# Side-chain changes in a minibinder against RepA

The target was replication protein RepA from the Asgard group, possibly a single domain of it.

Target sequence: MSEEKDFRRRLPAKLVKVREITANTQNPVRIIGIVVQAKPGIALVQDVMDEPNKHKSIQVQVEGTLNVDEKYLLIGDVVERSSADGKELMLAVSIAHNVNTLDVKLYKEALDLQAEVESKLNG

Starting binder sequence: SAFDLLLKLLKKLLKYPSDDENAEREELKEDIEKAEEKGDKILLIKVAVKVVIALLEHADDMSKEEAKELDKELNEFFKVFMKFIKEILKKQ

This is the structural model for those sequences.
Amino acid sequence: MSEEKDFRRRLPAKLVKVREITANTQNPVRIIGIVVQAKPGIALVQDVMDEPNKHKSIQVQVEGTLNVDEKYLLIGDVVERSSADGKELMLAVSIAHNVNTLDVKLYKEALDLQAEVESKLNG
Amino acid sequence: SAFDLLLKLLKKLLKYPSDDENAEREELKEDIEKAEEKGDKILLIKVAVKVVIALLEHADDMSKEEAKELDKELNEFFKVFMKFIKEILKKQ
Repeated sequence: MSEEKDFRRRLPAKLVKVREITANTQNPVRIIGIVVQAKPGIALVQDVMDEPNKHKSIQVQVEGTLNVDEKYLLIGDVVERSSADGKELMLAVSIAHNVNTLDVKLYKEALDLQAEVESKLNG
Repeated sequence: SAFDLLLKLLKKLLKYPSDDENAEREELKEDIEKAEEKGDKILLIKVAVKVVIALLEHADDMSKEEAKELDKELNEFFKVFMKFIKEILKKQ
């Protein structure tokens, strides 16, 4: 009995800049940021992939406690939470990977060059 | 050559563990073999980005030591990748 191979594709987490996140952002998302404040279960993370004068921070919900001043790749869903003043956006993190050893500037440059190739070669 | 070095690094990167049988991982391996067979530089660039994304999305399945080593290997990979892309762009 022969079988056709069925492939199921997972939606890849899109690398986004924190300043681009809206209530309509397609989940899941990936950000790379530095932890500026941390408590058990929650942290404030500043985007390190954006331009220095435009980067923003976002609160994240995460299992455990992230290390302040360290860089993380965070994957999760953008969620809205109600507060007294309305709604705020947070990232509900499912994957947190410490990337202090990763050269994030080099990674960003590589992605920018890859996008340039795709734009010019339409391939 | 930069093409051959990139292929070697990609094959090495794909040896890192994944927590599931992953159709995406198998598709990536097939695309690497096709790029190698045909010398297809554009396919190799597309596959390389997908490999990096797949590895980073599954880094939680690694020990902390494996994840740090992955980051170091990715840093070396990015240097070769940038050189390869710049060579392609220069010829265009």

All structures and changes in binding described here were predicted by computation, and none was measured.

## 1. E30R

E30R was predicted to be neutral relative to the starting design, which therefore remained the template, the best design so far. Neither glutamate nor arginine at this position in the binder's second helix kept a steady contact with the target, which probably explains why reversing the charge mattered little. Elsewhere, binder K46 lost its hydrogen bond and packing with target G123.

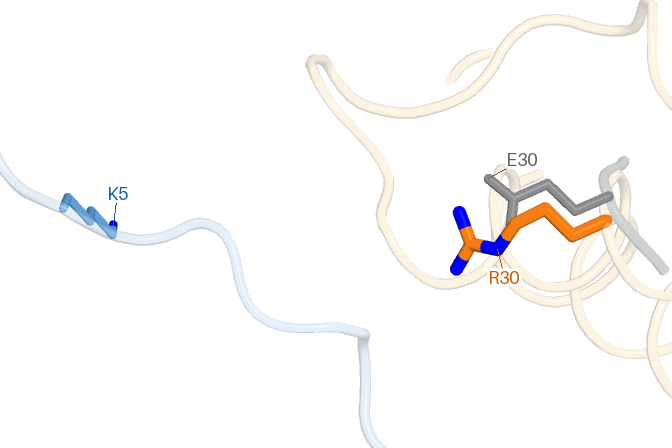
E30R is shown near target K5, with the old side chain in gray, the new one in orange and the target in blue. Each close-up shows one of several predicted models, with close polar atoms joined by dashes; the text follows the consensus of the predictions, so the two can differ.

## 2. V49L

V49L, in the binder's third helix, made little difference in silico and was not kept. Valine rested against target Q114, while the longer leucine also reached A110 and L111. The backbone of binder I45 gained a hydrogen bond to target Q114, and binder K46 again let go of target G123. The site accommodated a larger hydrophobic group without a clear predicted return.

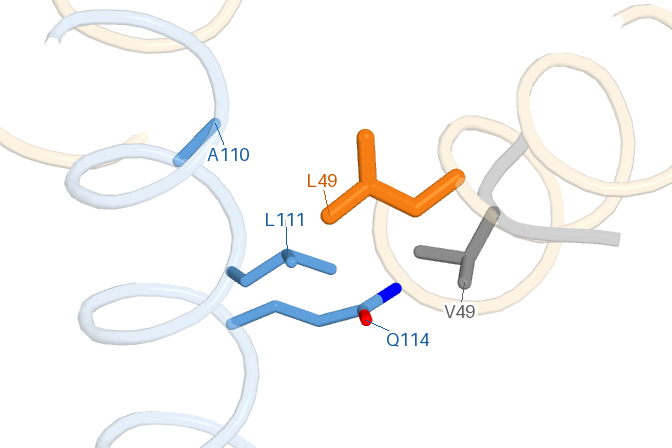
V49L is shown with target A110, L111 and Q114.

## 3. L89M

L89M was predicted to be harmless but no improvement, so the template stood. Near the end of the binder's fourth helix, leucine lay against target E116 and V117, and the flexible methionine added L113. Binder D60 lost touch with target I95, as did binder K46 with target G123. Either nonpolar side chain seemed adequate to cover this stretch of target helix.

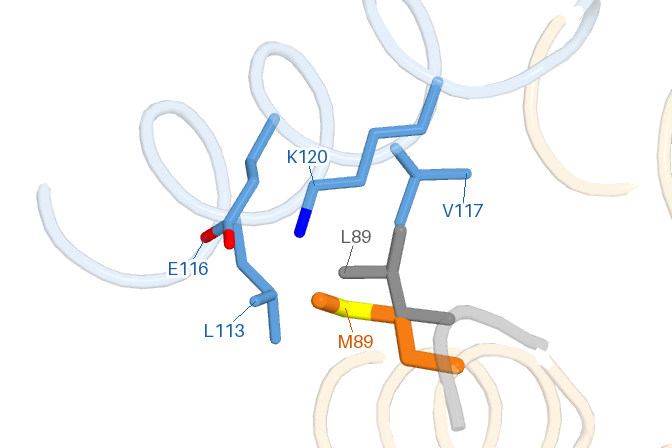
L89M is shown with target L113, E116, V117 and K120.

## 4. E57F

E57F was predicted to be deleterious and was discarded. From the third helix, glutamate had formed a salt bridge with target R30, hydrogen-bonded to the backbone of target A13 and leaned on target I75. Phenylalanine preserved only the I75 contact. A ring with no charge or hydrogen-bonding group cannot replace a carboxylate, so the lost polar interactions were the likely cost.

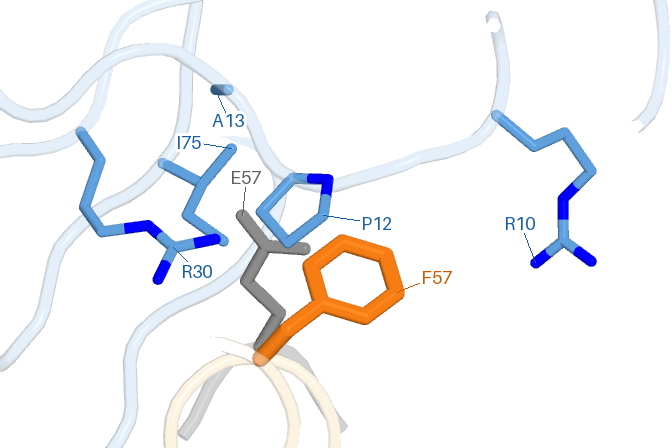
E57F is shown with target R10, P12, A13, R30 and I75.

## 5. D71E

D71E underperformed the template in silico and was dropped. Aspartate, in the fourth helix, had hydrogen-bonded to target H97 and nestled against T101 and L102. Glutamate held no steady contact, and the binder shifted on the target. Binder I53 picked up target L111, but binder L56 left target L73 and binder E57 lost its bond to target A13. With the charge unchanged, the likely problem was where the longer side chain placed its carboxylate.

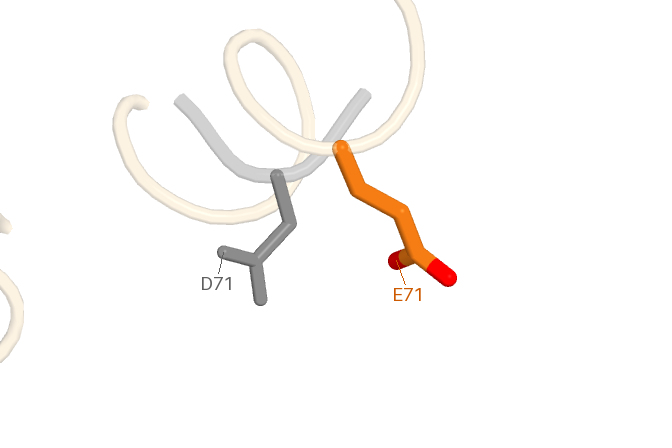
D71E is shown with the old binder laid onto the new pose and no target residue close enough to draw.

## 6. A67M

For A67M the predicted effect was harmful, and alanine stayed. This fourth-helix residue had only grazed target H97, whereas methionine made fuller contact with it. Binder K46 parted from target G123, but that also happened in neutral variants. The contacts did not explain the decline.

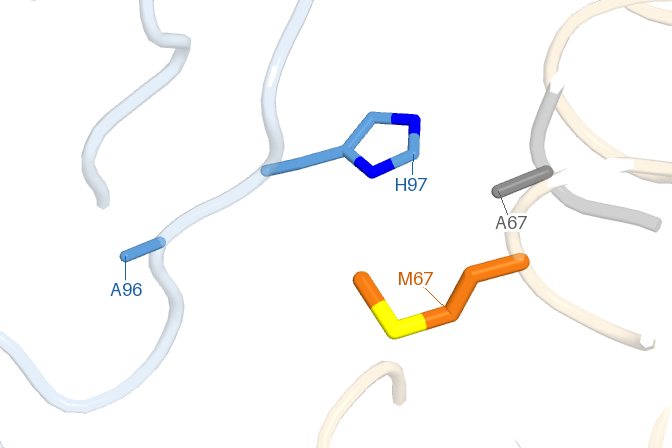
A67M is shown with target A96 and H97.

## 7. D71H

D71H was predicted to be beneficial and became the template. Histidine retained aspartate's hydrogen bond to target H97 and its packing with T101 and L102, while adding a hydrogen bond to T101 and contact with V99. Binder K46 lost target G123, and binder F81 lost target A110.

Histidine's ring can donate and accept hydrogen bonds and offers a flat face to nonpolar neighbors. Since glutamate had fared worse here, that combination of shape and polarity probably mattered more than extra reach.

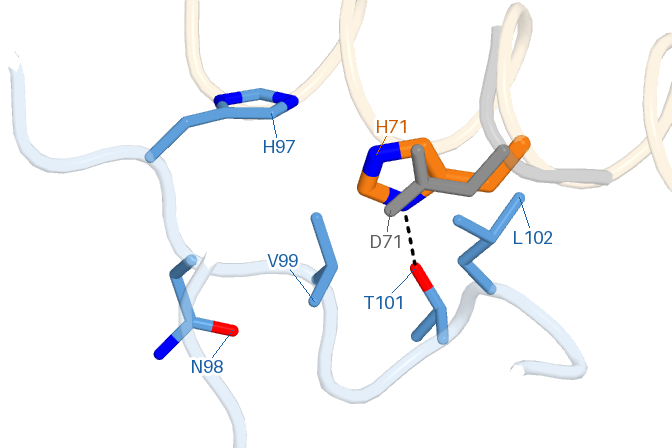
D71H is shown with target H97, N98, V99, T101 and L102.

## 8. F78W

F78W underperformed the new template in silico and was set aside. Phenylalanine, midway along the fourth helix, sat against target L106 and Y107. Tryptophan kept both and reached A110 as well. No lost contact accounted for the result, though the bulkier double ring may have fitted this hydrophobic patch awkwardly.

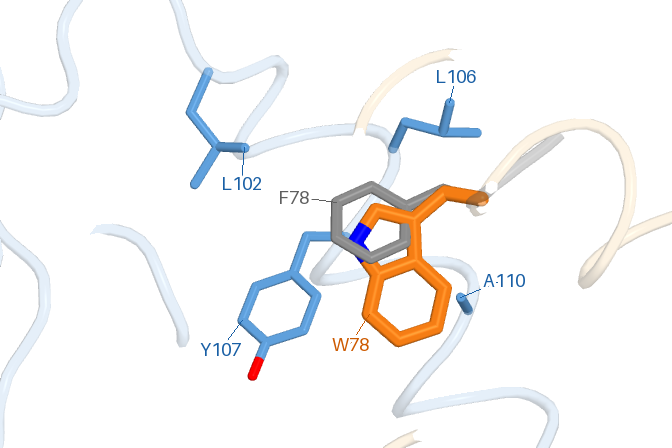
F78W is shown with target L102, L106, Y107 and A110.

## 9. F78L

F78L came out neutral in the predictions, so phenylalanine remained. Leucine met the same target residues, L106 and Y107. Binder I53 gained contact with target R30, while binder K79 lost target L106. Together with the tryptophan result, this suggested that the position suited a hydrophobic group of moderate size, aromatic or not.

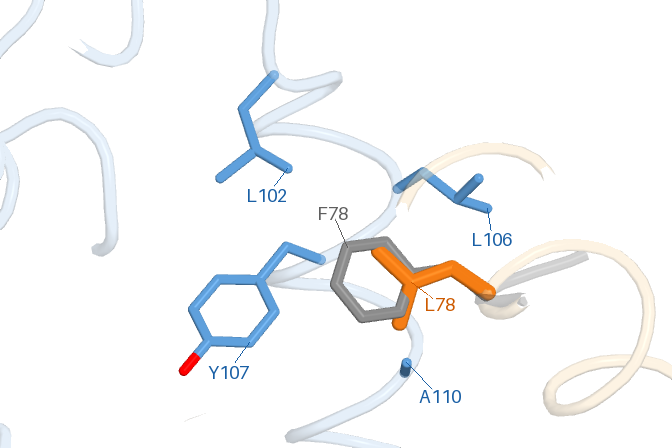
F78L is shown with target L102, L106, Y107 and A110.

## 10. M82V

M82V was predicted to be helpful and was carried forward alongside D71H. One turn further along the fourth helix, methionine had touched target L106, E109, A110 and L113, and valine gave up L106. Meanwhile, binder K86 formed a salt bridge with target E109, and binder V52 settled against target Y107. The compact side chain may have let the helices seat better, allowing its neighbors to make these interactions.

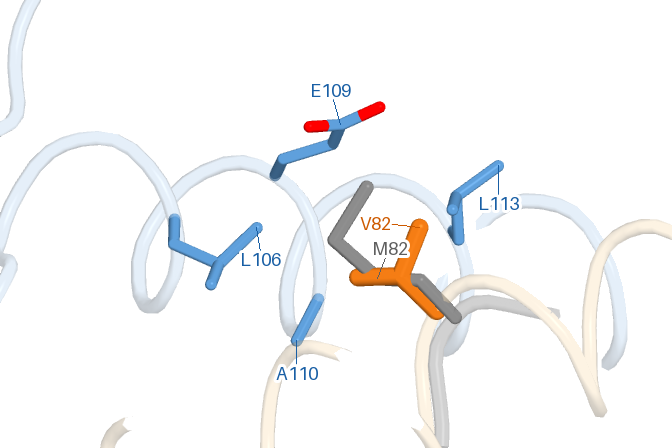
M82V is shown with target L106, E109, A110 and L113.

## 11. D20K

D20K had a neutral predicted effect and was not adopted. Aspartate, in a binder loop, had no lasting contact with the target, and lysine merely brushed target R9. This position was probably too peripheral for its charge to count for much.

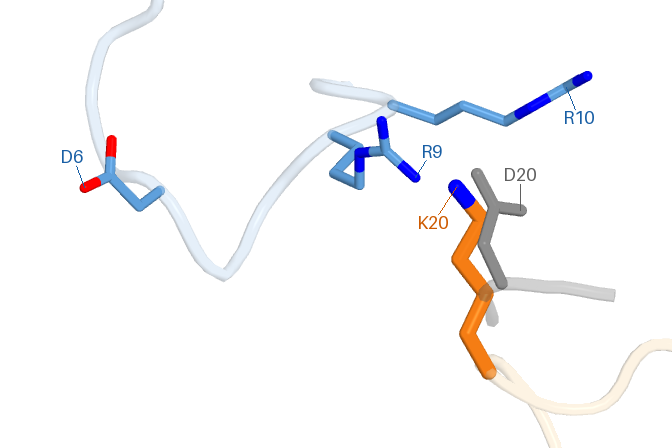
D20K is shown with target D6, R9 and R10.

## 12. H58R

H58R performed about as well as the template in silico and did not replace it. Although next to E57 in the third helix, neither histidine nor arginine engaged the target steadily. Consecutive helical residues point in different directions, so neighbors can have very different roles. Elsewhere, binder K46 and L56 gained contact with target E118 and L102 respectively, and binder I45 lost target V117.

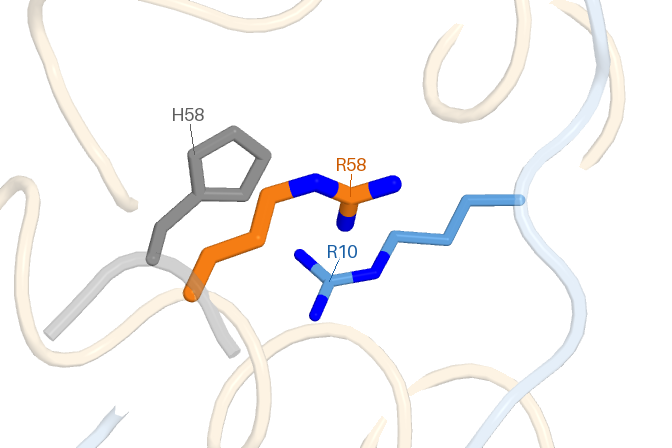
H58R is shown with target R10.

## 13. I53D

I53D outperformed the template in silico and joined D71H and M82V in the new one. Isoleucine, in the third helix, had simply rested against target R30. Aspartate kept that contact and added a salt bridge to R30 and a hydrogen bond to target Y107, while its backbone also hydrogen-bonded to R30. Binder E57 regained its bond to the backbone of target A13, and binder I45 lost target V117.

A carboxylate complements both arginine's positive charge and tyrosine's hydroxyl, which isoleucine cannot do. This polar match was the likely source of the predicted gain.

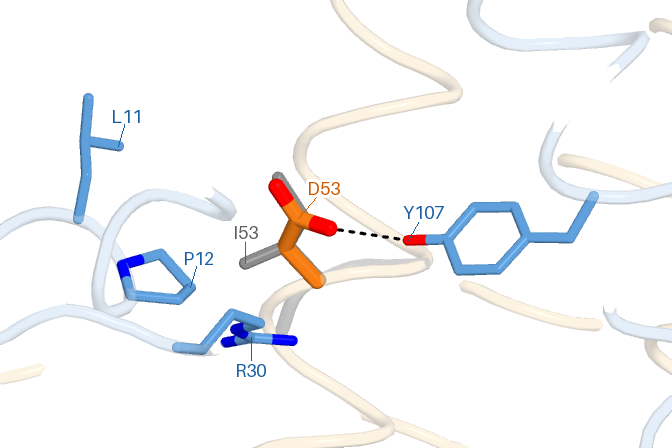
I53D is shown with target L11, P12, R30 and Y107.

## 14. N75Q

N75Q was predicted to be deleterious, and the template kept asparagine. From the fourth helix, asparagine had hydrogen-bonded to the backbone of target T101 and D103 while lying against L102 and D103. Glutamine retained all but the T101 bond. Binder F78 also lost target L102, although binder D20 gained target R10. The extra methylene probably moved the amide out of position to bridge the target's loop.

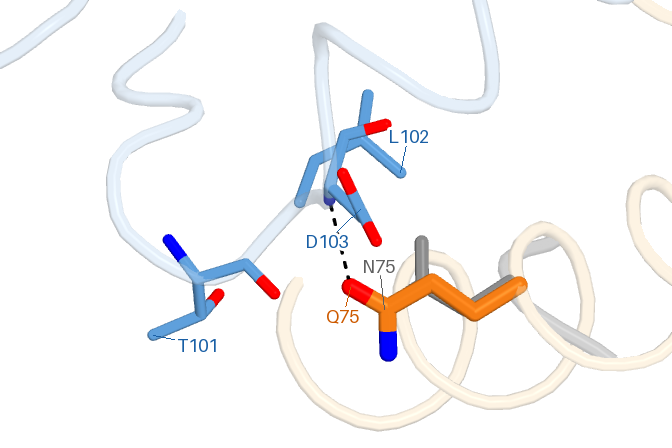
N75Q is shown with target T101, L102 and D103.

## 15. E24I

The predictions rated E24I as neutral, leaving the template unchanged. Glutamate, in the second helix, had only skimmed target R9 and L11. Isoleucine made a firmer hydrophobic contact with L11, and binder D20 met target R10. This small patch at the edge of the interface apparently offered little.

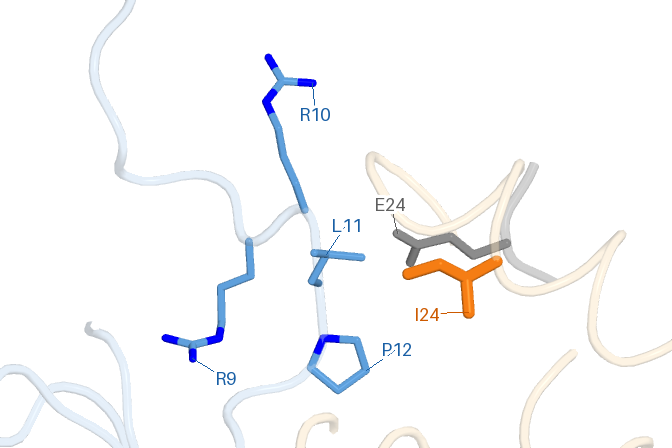
E24I is shown with target R9, R10, L11 and P12.

## 16. S18P

S18P was predicted to be harmless, with no gain to carry forward. Neither serine nor proline in this binder loop held a steady contact with the target. Binder L56 gained target L102, and binder D53 lost its packing against target R30. Proline restricts the backbone, but the loop appeared to tolerate it.

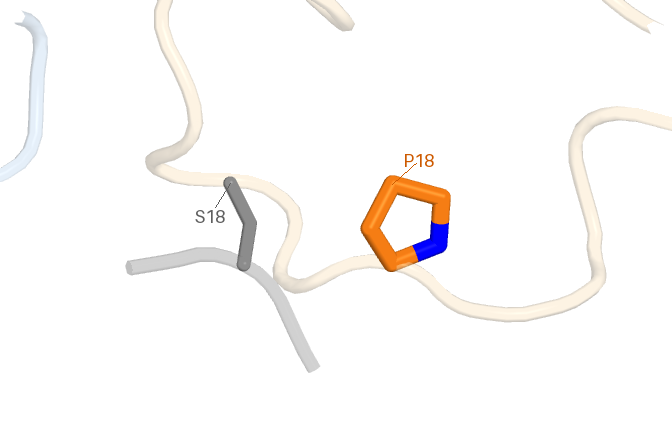
S18P is shown with the old binder laid onto the new pose and no target residue close enough to draw.

## The final design

The best design was variant 13, carrying I53D+D71H+M82V. It far outperformed the starting design in silico, and its interface was predicted with confidence.

Final binder sequence: SAFDLLLKLLKKLLKYPSDDENAEREELKEDIEKAEEKGDKILLIKVAVKVVDALLEHADDMSKEEAKELHKELNEFFKVFVKFIKEILKKQ

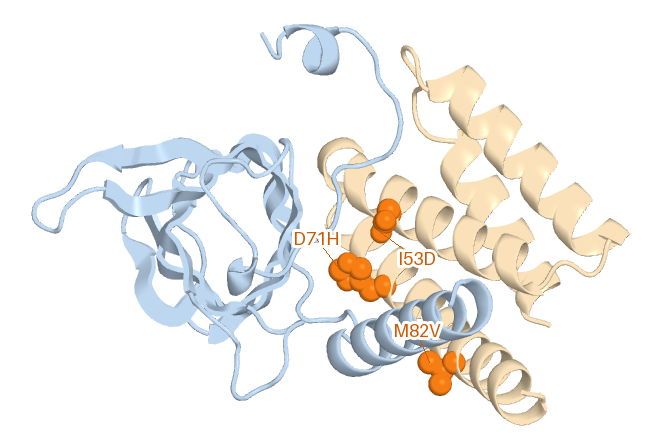
The whole final complex is shown with the target in pale blue, the binder in pale orange and the side chains that differ from the start as orange spheres.

## What this target wants from a binder

The binder's third and fourth helices carried the modelled interface. Around target R30, the predictions favored acidic side chains at binder positions 53 and 57, which also hydrogen-bonded to target Y107 and the A13 backbone respectively. Along target H97 to D103, they favored precisely placed polar groups: histidine at binder 71 and asparagine at 75.

Against the target helix from L106 to L121, the predictions favored hydrophobic side chains of modest size: phenylalanine or leucine at binder 78, valine at 82, valine or leucine at 49, and leucine or methionine at 89. Binder K86 added a salt bridge to target E109, though it was never varied itself.

The changes to avoid, according to the predictions, were phenylalanine in place of the acid at binder 57, lengthening D71 to glutamate or N75 to glutamine, and adding bulk with methionine at 67 or tryptophan at 78. Changes at binder 18, 20, 24, 30 and 58 made little difference. Overall, the predictions favored matching the target's polar groups and shape over simply touching more of it.